# Replacements in an antibody Fv against a dioxygenase ferredoxin subunit

The target is the bifunctional 3-phenylpropionate/cinnamic acid dioxygenase ferredoxin subunit from Actinomycetes.

Target sequence: MIELCPLGDLVAGTVTRVAPPGLPAALALVRIGDRVFCIDDTCSHETASLSDGWLAGYQIECPLHESRFDLRTGAPDCPPARRPVRVYDVVVVNGMVCVEAEGTA

Starting Fv, numbered sequentially along each chain: VH: QVQLQQSGSEMARPGASVKLPCKASGDSSTSNFIHWVKQRHGHGPEWIGNINLIYGKTNYAEKFKNKVTLTVDRSSRTVYMHLSRLTSEDSAVYYCTRRNPELGVLYWGQGTSLTVSS VL: DILMTQTPLSLPVSLGDQASISCRSSQNVTDDYGINWLEWYLQRPGQSPKLLIYKASNRYSGVPDRFSGSGSGTDFTLKISRVEAEDLGIYYCFQKLDYPRTFGGGTKLEIK

Structure prediction before any mutation:
């Protein structure tokens, strides 16, 4: 388990970027209701930050290209992105948002 | 319902510049990118580029980089395509389009007919 | 840039004929999931292009089942089983795998 941030730091309707020391790259966190989703922050097409993108439902639209990534699967809905981003299993422990060291594919 | 409003006709002289509007309406479920397509009479369509309606980021086809500048007025949700140093080769219909994320299909504006003549 | 080449340029038909239009891309337009990012449009005189087929083989809502798309990778075909008068016009293939997005040069379906 890697601790990312307090649950209270996540503002609904926004994408929060965290860079935990236990992982090689930054993560994008999204809170929808009582659920928290976590994916890699880097768009799989280019080095755009998904936390700078547009949140719509369960998707983040890349700010540089029109590809949208599903928060639940990491899959892009169209090109130019061709590969999924990694999805992490999130648990909230004592008010802290945590993930496993290895994301799920 | 997603709507894209364009002007019907524009006229300009060679060497001038023109600014073509595309006003987007619709909810947040649609893509924030507006694309532009040029079609000369008797020719196939050509993709010009796109602009992010929220952040103003642009992508251009190489052949249009020195001809076209895309801008956005976020308050009116209107994209403008600026065409510079007009020639008769710029006489065409210009469409703006927007993707529906659920179906992956494009909504098309009615097109603006640009005539460049002396 | 991905070049899209259509054949034939002109396809004269009689009403009721079968028609077949080819589109070839200079690069693979299939993504890592096996999805073909290839669309077919029909443009009737004086109109904007109208979507017929998306993802190479899926008919858009309201498109008659006499239209069918097939192919993958770099080689794609649009077929019309029985041409009707409303089917006349110019057909374009279009790739949206990469930027710049590119159209084919068109195939004019016209009466003999």
């Amino acid at each position: 388990m890697i601790e990312l941030c307090p649950l209270g730091d996540l503002v609904a309707g926004t994408v929060t970027r965290v860079a935990p020391p236990g992982l090689p790259a930054a993560l994008a966190l999204v809170r929808i209701g009582d659920r928290v989703f976590c994916i890699d922050d880097t768009c799989s097409h280019e080095t755009a930050s998904l936390s700078d993108g547009w949140l719509a439902g369960y998707q983040i639209e890349c700010p540089l290209h029109e590809s949208r990534f599903d928060l639940r699967t990491g899959a892009p809905d169209c090109p130019p992105a061709r590969r999924p981003v990694r999805v992490y299993d999130v648990v909230v422990v004592n008010g802290m948002v945590c993930v496993e060291a290895e994301g799920t594919a | 319902q997603v709507q894209l409003q364009q002007s019907g006709s524009e006229m300009a002289r060679p060497g001038a510049s023109v600014k073509l509007p595309c006003k987007a309406s619709g909810d947040s479920s649609t893509s924030n990118f507006i694309h532009w397509v040029k079609q000369r009479h008797g020719h196939g369509p050509e993709w010009i580029g796109n602009i992010n309606l929220i952040y103003g980021k642009t992508n251009y086809a190489e052949k249009f980089k020195n001809k076209v500048t895309l801008t956005v007025d976020r308050s009116s949700r209107t994209v403008y395509m600026h065409l510079s140093r007009l020639t008769s080769e710029d006489s065409a219909v210009y469409y703006c389009t927007r993707r529906n994320p659920e179906l992956g299909v494009l909504y098309w504006g009615q097109g603006t007919s640009l005539t460049v003549s002396s | 840039d991905i070049l899209m080449t259509q054949t034939p340029l002109s396809l004269p038909v009689s009403l009721g004929d079968q028609a077949s239009i080819s589109c070839r891309s200079s690069q693979n337009v299939t993504d890592d999931y096996g999805i073909n990012w290839l669309e077919w449009y029909l443009q009737r005189p004086g109109q904007s292009p109208k979507l017929l087929i998306y993802k190479a083989s899926n008919r858009y809502s309201g498109v008659p089942d006499r239209f069918s798309g097939s192919g993958s990778g770099t080689d794609f075909t649009l077929k019309i089983s029985r041409v009707e008068a409303e089917d006349l016009g110019i057909y374009y293939c279009f790739q949206k795998l990469d930027y710049p997005r590119t159209f084919g040069g068109g195939t004019k379906l016209e009466i003999k």

All structures here are computed models, and the binding outcomes are predicted from them rather than measured.

## Heavy-chain R99Y

Does heavy-chain R99Y, in CDR-H3, reduce binding to the target?

Prediction: Yes, it reduces it. The arginine forms a salt bridge with target D77, hydrogen-bonds to the backbone of target E66 and rests against target C78. The tyrosine cannot be placed reliably, so its contacts are unknown, but losing a positive charge beside acidic residues is a plausible cost. The starting design remains the incumbent, meaning the best design so far.

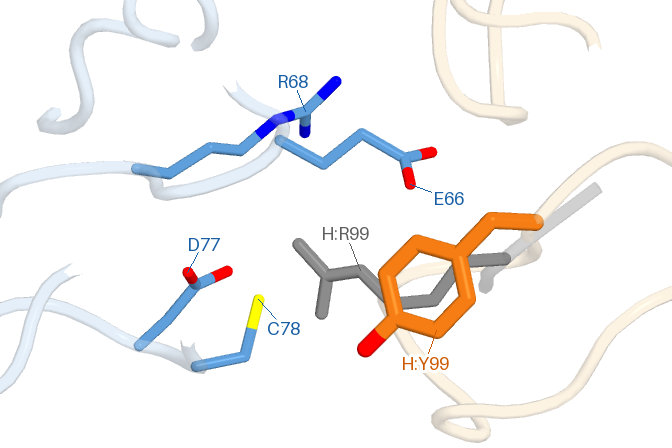
Heavy-chain R99Y, with the old side chain in gray, the new one in orange and target E66, R68, D77 and C78 in blue. Throughout, dashed lines are the polar contacts of just the one model drawn; only those that persist from model to model count as bonds in the text.

## Heavy-chain Y55N and L106Y

Would heavy-chain Y55N and L106Y likely compromise the binder's hold on the target?

Prediction: Unlikely; the hold would probably tighten. In CDR-H2, Y55 hydrogen-bonds to the target backbone at D52 and G53, whereas N55 does so at P63. In CDR-H3, L106 has no lasting contact, whereas Y106 lies against target E66 and hydrogen-bonds to it. Either replacement could account for the gain, and both enter the incumbent.

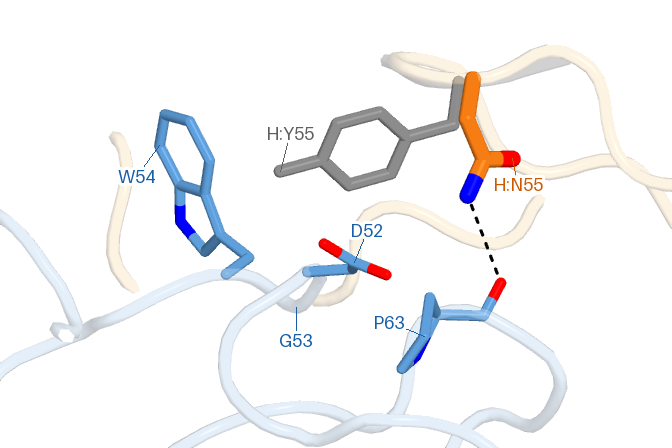
Heavy-chain Y55N with target D52, G53, W54 and P63.

## Light-chain L97W

Does light-chain L97W, in CDR-L3, undermine what the incumbent already does well?

Prediction: No, it builds on it. Like the leucine, the tryptophan leans on target R82, and its backbone now hydrogen-bonds to that residue too. A broad aromatic ring suits arginine's flat charged group, which may help outweigh the loss of the salt bridge between light-chain D98 and target R82. W97 is carried forward.

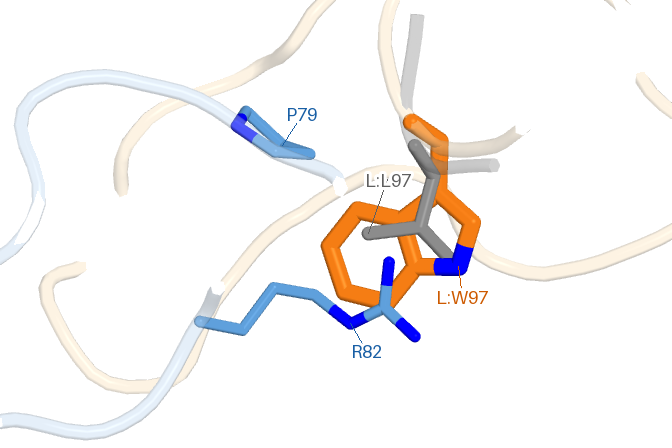
Light-chain L97W with target P79 and R82.

## Heavy-chain R99W and light-chain W37V

Do heavy-chain R99W and light-chain W37V reduce binding to the target?

Prediction: Yes, they reduce it sharply. In the incumbent, heavy-chain R99 pairs with target E66 and D77, while light-chain W37, in CDR-L1, covers target C78 and P79. Neither new residue can be positioned with confidence. Losing both a charge and a broad ring probably matters, though their shares cannot be separated. Neither replacement is kept.

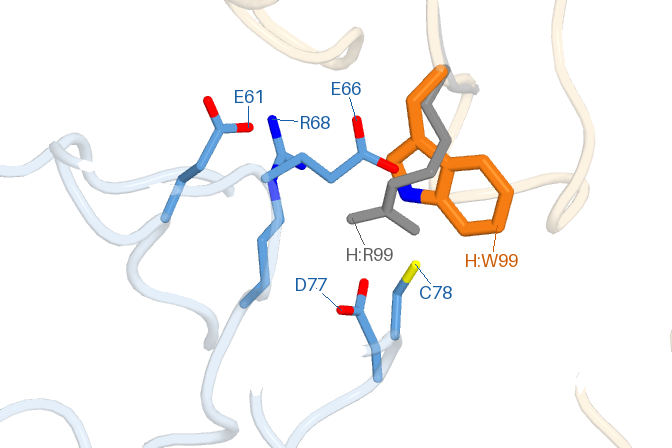
Heavy-chain R99W with target E61, E66, R68, D77 and C78.

## Light-chain W37I

Would light-chain W37I likely compromise the binder's hold?

Prediction: Yes, and probably severely. Isoleucine still meets target P79 but no longer reaches C78, and heavy-chain R99 loses its salt bridge to target E66. Hydrophobicity alone seems insufficient here: the large ring may both cover the target and support nearby contacts. The incumbent keeps W37.

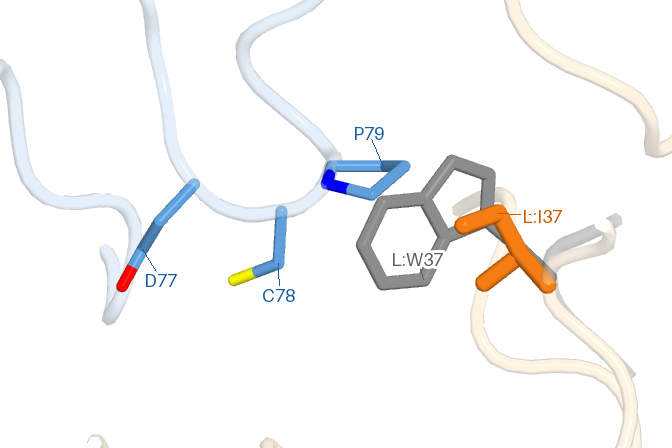
Light-chain W37I with target D77, C78 and P79.

## Light-chain Y99K

Does light-chain Y99K, in CDR-L3, undermine the incumbent's strengths?

Prediction: Yes, it undermines them badly. The tyrosine sits against target H65 and P80 and hydrogen-bonds to both the backbone and side chain of target E66. Lysine only grazes target E46 and H65, so its charge appears a poor substitute for a ring and hydroxyl. A new contact between heavy-chain N52 and target W54 does not compensate, and the mutant is dropped.

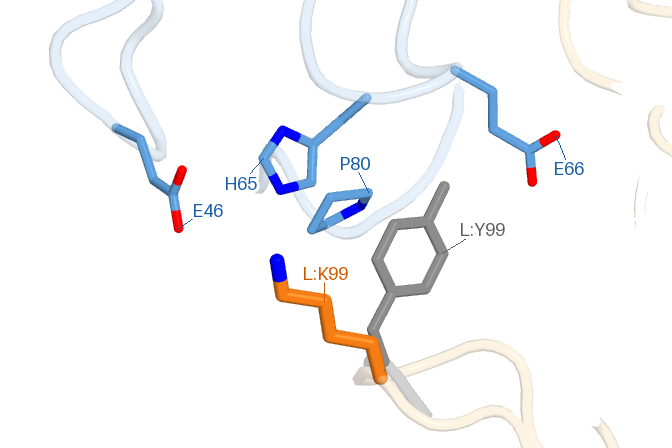
Light-chain Y99K with target E46, H65, E66 and P80.

## Heavy-chain N55L and light-chain W97H

Do heavy-chain N55L and light-chain W97H reduce binding?

Prediction: Yes, they reduce it. Heavy-chain L55 touches target P63 but cannot make the asparagine's hydrogen bond to its backbone. Light-chain H97 keeps the tryptophan's contacts with target R82 and adds a hydrogen bond, while light-chain D98 regains its salt bridge there. The lost backbone bond or the smaller ring may outweigh those additions. The incumbent stands.

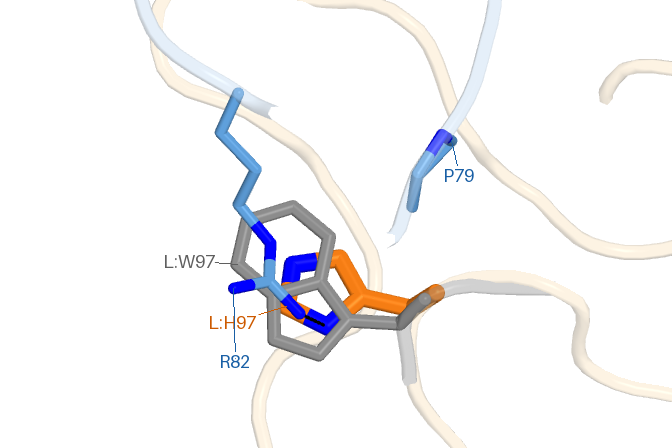
Light-chain W97H with target P79 and R82.

## Heavy-chain R99F

Would heavy-chain R99F likely loosen the binder's hold?

Prediction: Yes, likely by a wide margin. Phenylalanine preserves the contact with target C78 but gives up the salt bridges to target E66 and D77 and the bond to the E66 backbone. Heavy-chain Y106 also stops resting against target E66. An uncharged ring appears ill suited to this acidic patch, and R99 stays.

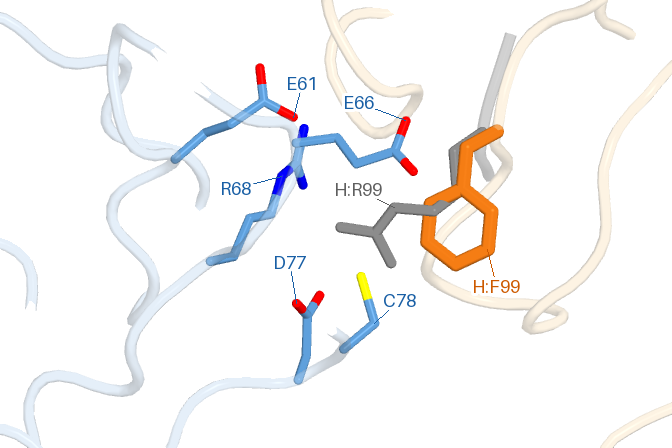
Heavy-chain R99F with target E61, E66, R68, D77 and C78.

## Heavy-chain S31N and light-chain R101W

Do heavy-chain S31N and light-chain R101W undermine what the incumbent does well?

Prediction: Yes, they undermine it greatly. In CDR-H1, N31 keeps the serine's hydrogen bond to target E61 and adds one to the target backbone at E66. In CDR-L3, however, R101's salt bridge to target E66 and bond to the P79 backbone give way to a tryptophan that merely brushes E66. Among other shifts, light-chain Y99 loses its bond to that glutamate's side chain. Removing the arginine is the likelier cause, though neither replacement is tested alone. Both are dropped.

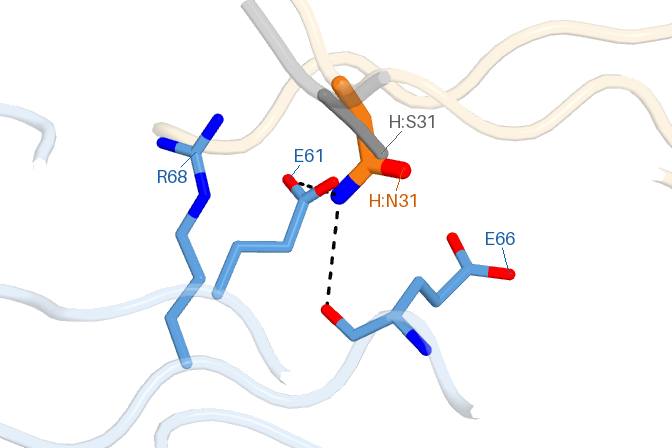
Heavy-chain S31N with target E61, E66 and R68.

## Heavy-chain I54N and K57V

Do heavy-chain I54N and K57V, both in CDR-H2, reduce binding?

Prediction: No, they increase it. N54 lies against target W54 as the isoleucine does, and V57 meets target L64 as the lysine does, so the contacts do not explain the gain. Valine may be a better neighbor for leucine than a charged side chain, but neither replacement can be credited alone. The mutant becomes the incumbent.

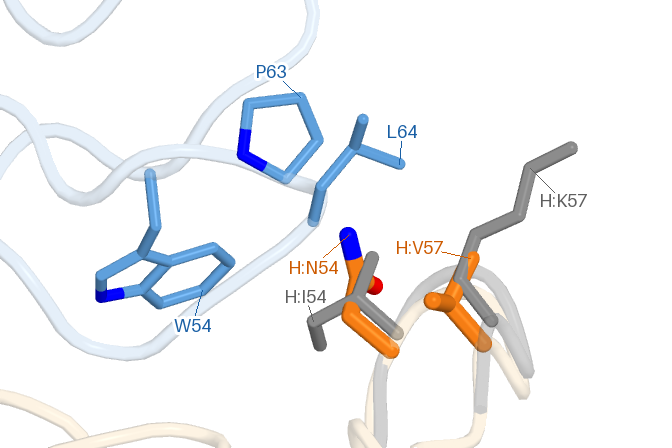
Heavy-chain K57V and I54N with target W54, P63 and L64.

## Heavy-chain N52S

Would heavy-chain N52S, in CDR-H2, likely compromise the hold on the target?

Prediction: Unlikely; the hold probably stays about the same. The asparagine hydrogen-bonds to the backbone of target P63, while the shorter serine finds no consistent partner. The backbone bond from heavy-chain S28 to target W54 also disappears. These bonds seem dispensable here, but with no gain the incumbent retains N52.

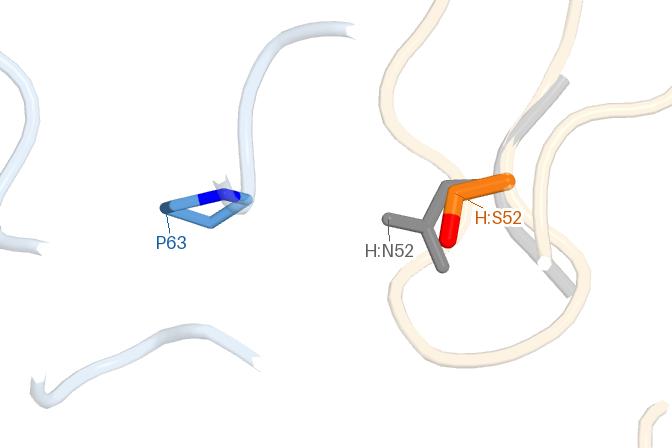
Heavy-chain N52S with target P63.

## Light-chain W37F

Does light-chain W37F undermine the incumbent's grip on the target?

Prediction: Yes, it undermines it. Tryptophan spans target D77, C78 and P79 in this incumbent, whereas phenylalanine reaches only C78 and P79. The salt bridge from light-chain D98 to target R82 returns without making up the difference. As with isoleucine, the smaller side chain probably covers too little surface. W37 remains.

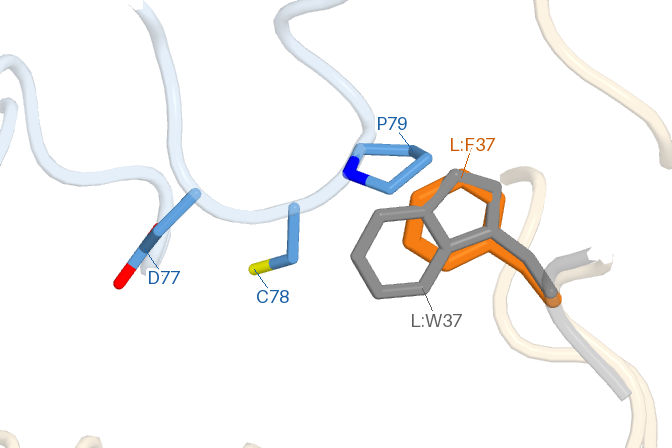
Light-chain W37F with target D77, C78 and P79.

## Heavy-chain S31W

Does heavy-chain S31W reduce binding to the target?

Prediction: Yes, it reduces it. The mutant trades the serine's hydrogen bond to target E61 for a ring against target R68. Heavy-chain P101 loses its own contact with R68, and heavy-chain N52 its bond to the backbone of target P63. The added bulk may unsettle the neighboring loops, and S31 is retained.

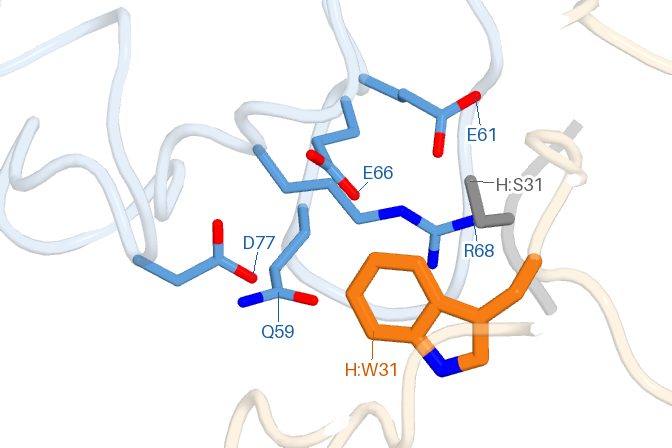
Heavy-chain S31W with target Q59, E61, E66, R68 and D77.

## Heavy-chain R99D

Would heavy-chain R99D likely compromise the binder's hold?

Prediction: Yes, most likely to a large degree. Arginine sits near the like-charged target R68 but pairs with target E66 and D77. Aspartate puts a negative charge beside those same acids, presumably turning attraction into repulsion. Light-chain D98 again bridges to target R82 without rescuing the mutant, so the incumbent is unchanged.

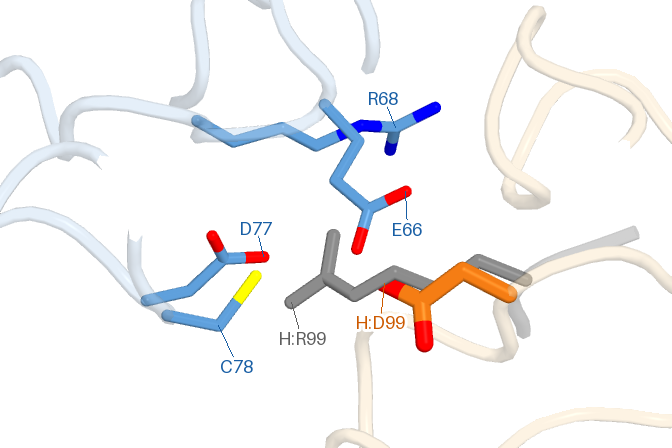
Heavy-chain R99D with target E66, R68, D77 and C78.

## Light-chain Y33L

Does light-chain Y33L, in CDR-L1, undermine what the incumbent does well?

Prediction: No, it roughly keeps pace. The tyrosine only skims target R82 and P84, and leucine makes no persistent contact, so there is probably little to lose. Heavy-chain S28 also gives up its backbone bond to target W54 at no evident cost. The incumbent keeps Y33.

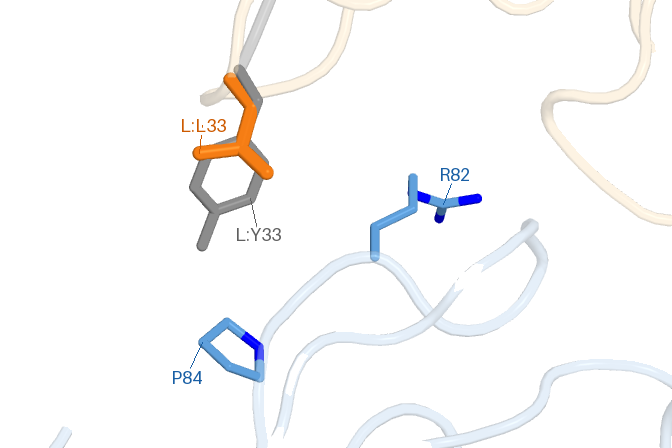
Light-chain Y33L with target R82 and P84.

## Heavy-chain R99K and Y106L

Do heavy-chain R99K and Y106L reduce binding?

Prediction: Yes, they reduce it. Lysine preserves the arginine's contacts with target D77, C78 and the E66 backbone, but not the salt bridge to E66. Returning to L106 removes the tyrosine's hydrogen bond and close fit with the same glutamate. Weaker engagement of target E66 is the likely cause, through either replacement or both. Neither is kept.

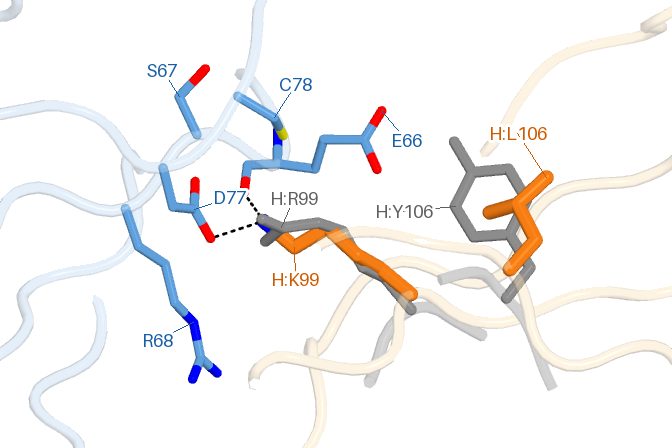
Heavy-chain R99K and Y106L with target E66, S67, R68, D77 and C78.

## Heavy-chain T30L

Would heavy-chain T30L, in CDR-H1, likely weaken the binder's hold?

Prediction: Unlikely; the hold would probably strengthen. Threonine and leucine both hydrogen-bond to target R68 through their backbone, so that bond survives the exchange. Nearby, heavy-chain S28 now settles against target W54, suggesting an indirect benefit through the way the loop sits. L30 joins the incumbent.

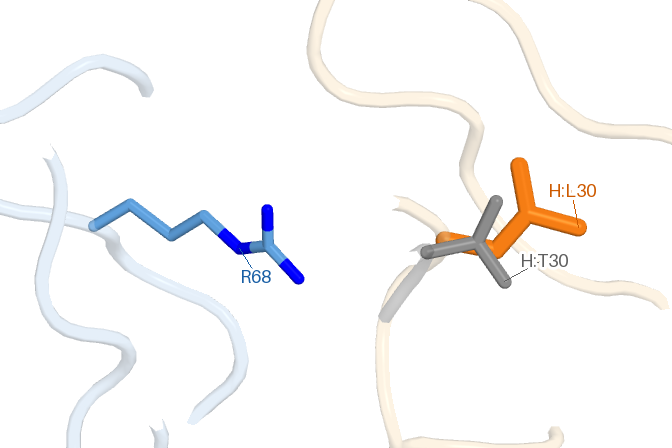
Heavy-chain T30L with target R68.

## Light-chain Y60Q

Does light-chain Y60Q, in CDR-L2, undermine the incumbent's strengths?

Prediction: No, the mutant stays about level. Neither tyrosine nor glutamine keeps in touch with the target, which probably explains the tolerance. Heavy-chain S28 stops resting against target W54, with little apparent effect. The replacement is not carried forward.

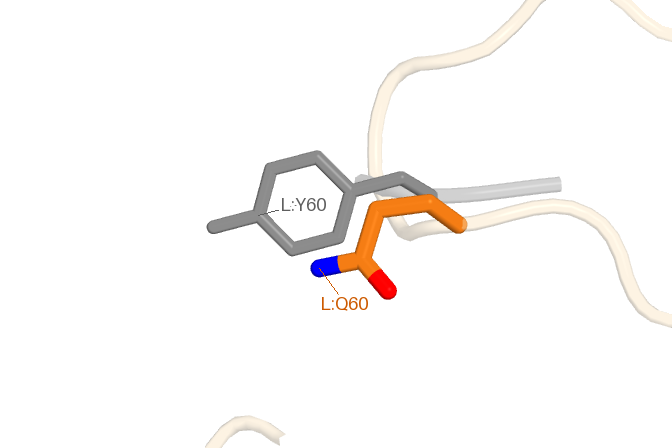
Light-chain Y60Q, with no target residue near enough to be drawn.

## The resulting design

The best design overall carries heavy-chain T30L, I54N, Y55N, K57V and L106Y with light-chain L97W. It is predicted to bind far better than the starting Fv, and its interface is modeled with confidence.

Final sequence: VH: QVQLQQSGSEMARPGASVKLPCKASGDSSLSNFIHWVKQRHGHGPEWIGNINLNNGVTNYAEKFKNKVTLTVDRSSRTVYMHLSRLTSEDSAVYYCTRRNPELGVYYWGQGTSLTVSS VL: DILMTQTPLSLPVSLGDQASISCRSSQNVTDDYGINWLEWYLQRPGQSPKLLIYKASNRYSGVPDRFSGSGSGTDFTLKISRVEAEDLGIYYCFQKWDYPRTFGGGTKLEIK

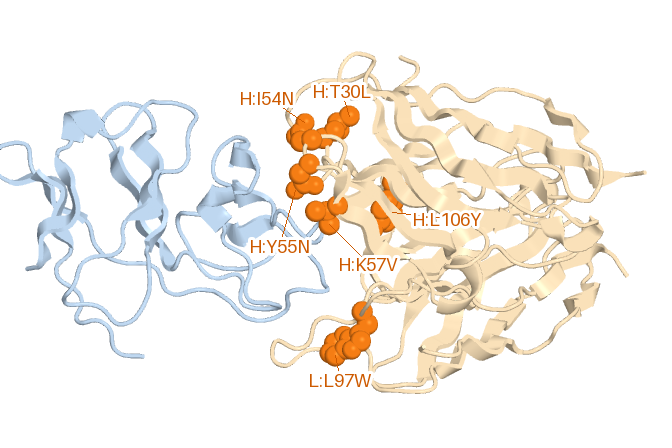
The whole final complex, with the target in pale blue, the binder in pale orange and side chains that differ from the start as orange spheres.

## What does this target want from a binder?

The predictions favor positive charge and hydrogen bonds around target E66 and D77. Heavy-chain R99 bridges both acids, light-chain R101 pairs with E66, and heavy-chain H35, heavy-chain Y106 and light-chain Y99 hydrogen-bond to it.

They also favor large aromatic side chains along the target loop from C78 to R82: light-chain W37 over C78 and P79, light-chain Y99 against P80 and nearby H65, and light-chain W97 on R82.

Elsewhere, the favored design uses small polar residues, with heavy-chain S31 and N32 bonding to target E61 and heavy-chain N55 to the backbone of target P63. Leucine is preferred to threonine at heavy-chain position 30. Heavy-chain N54, N55, V57 and Y106 are supported only by paired replacements, while heavy-chain position 52 and light-chain positions 33 and 60 tolerate the changes tried.

The predictions argue against aromatic or acidic residues at heavy-chain position 99, smaller side chains at light-chain position 37, lysine at light-chain position 99, and tryptophan at heavy-chain position 31 or, less certainly, light-chain position 101. They give no reason to sacrifice these contacts for the salt bridge between light-chain D98 and target R82, which the best design lacks.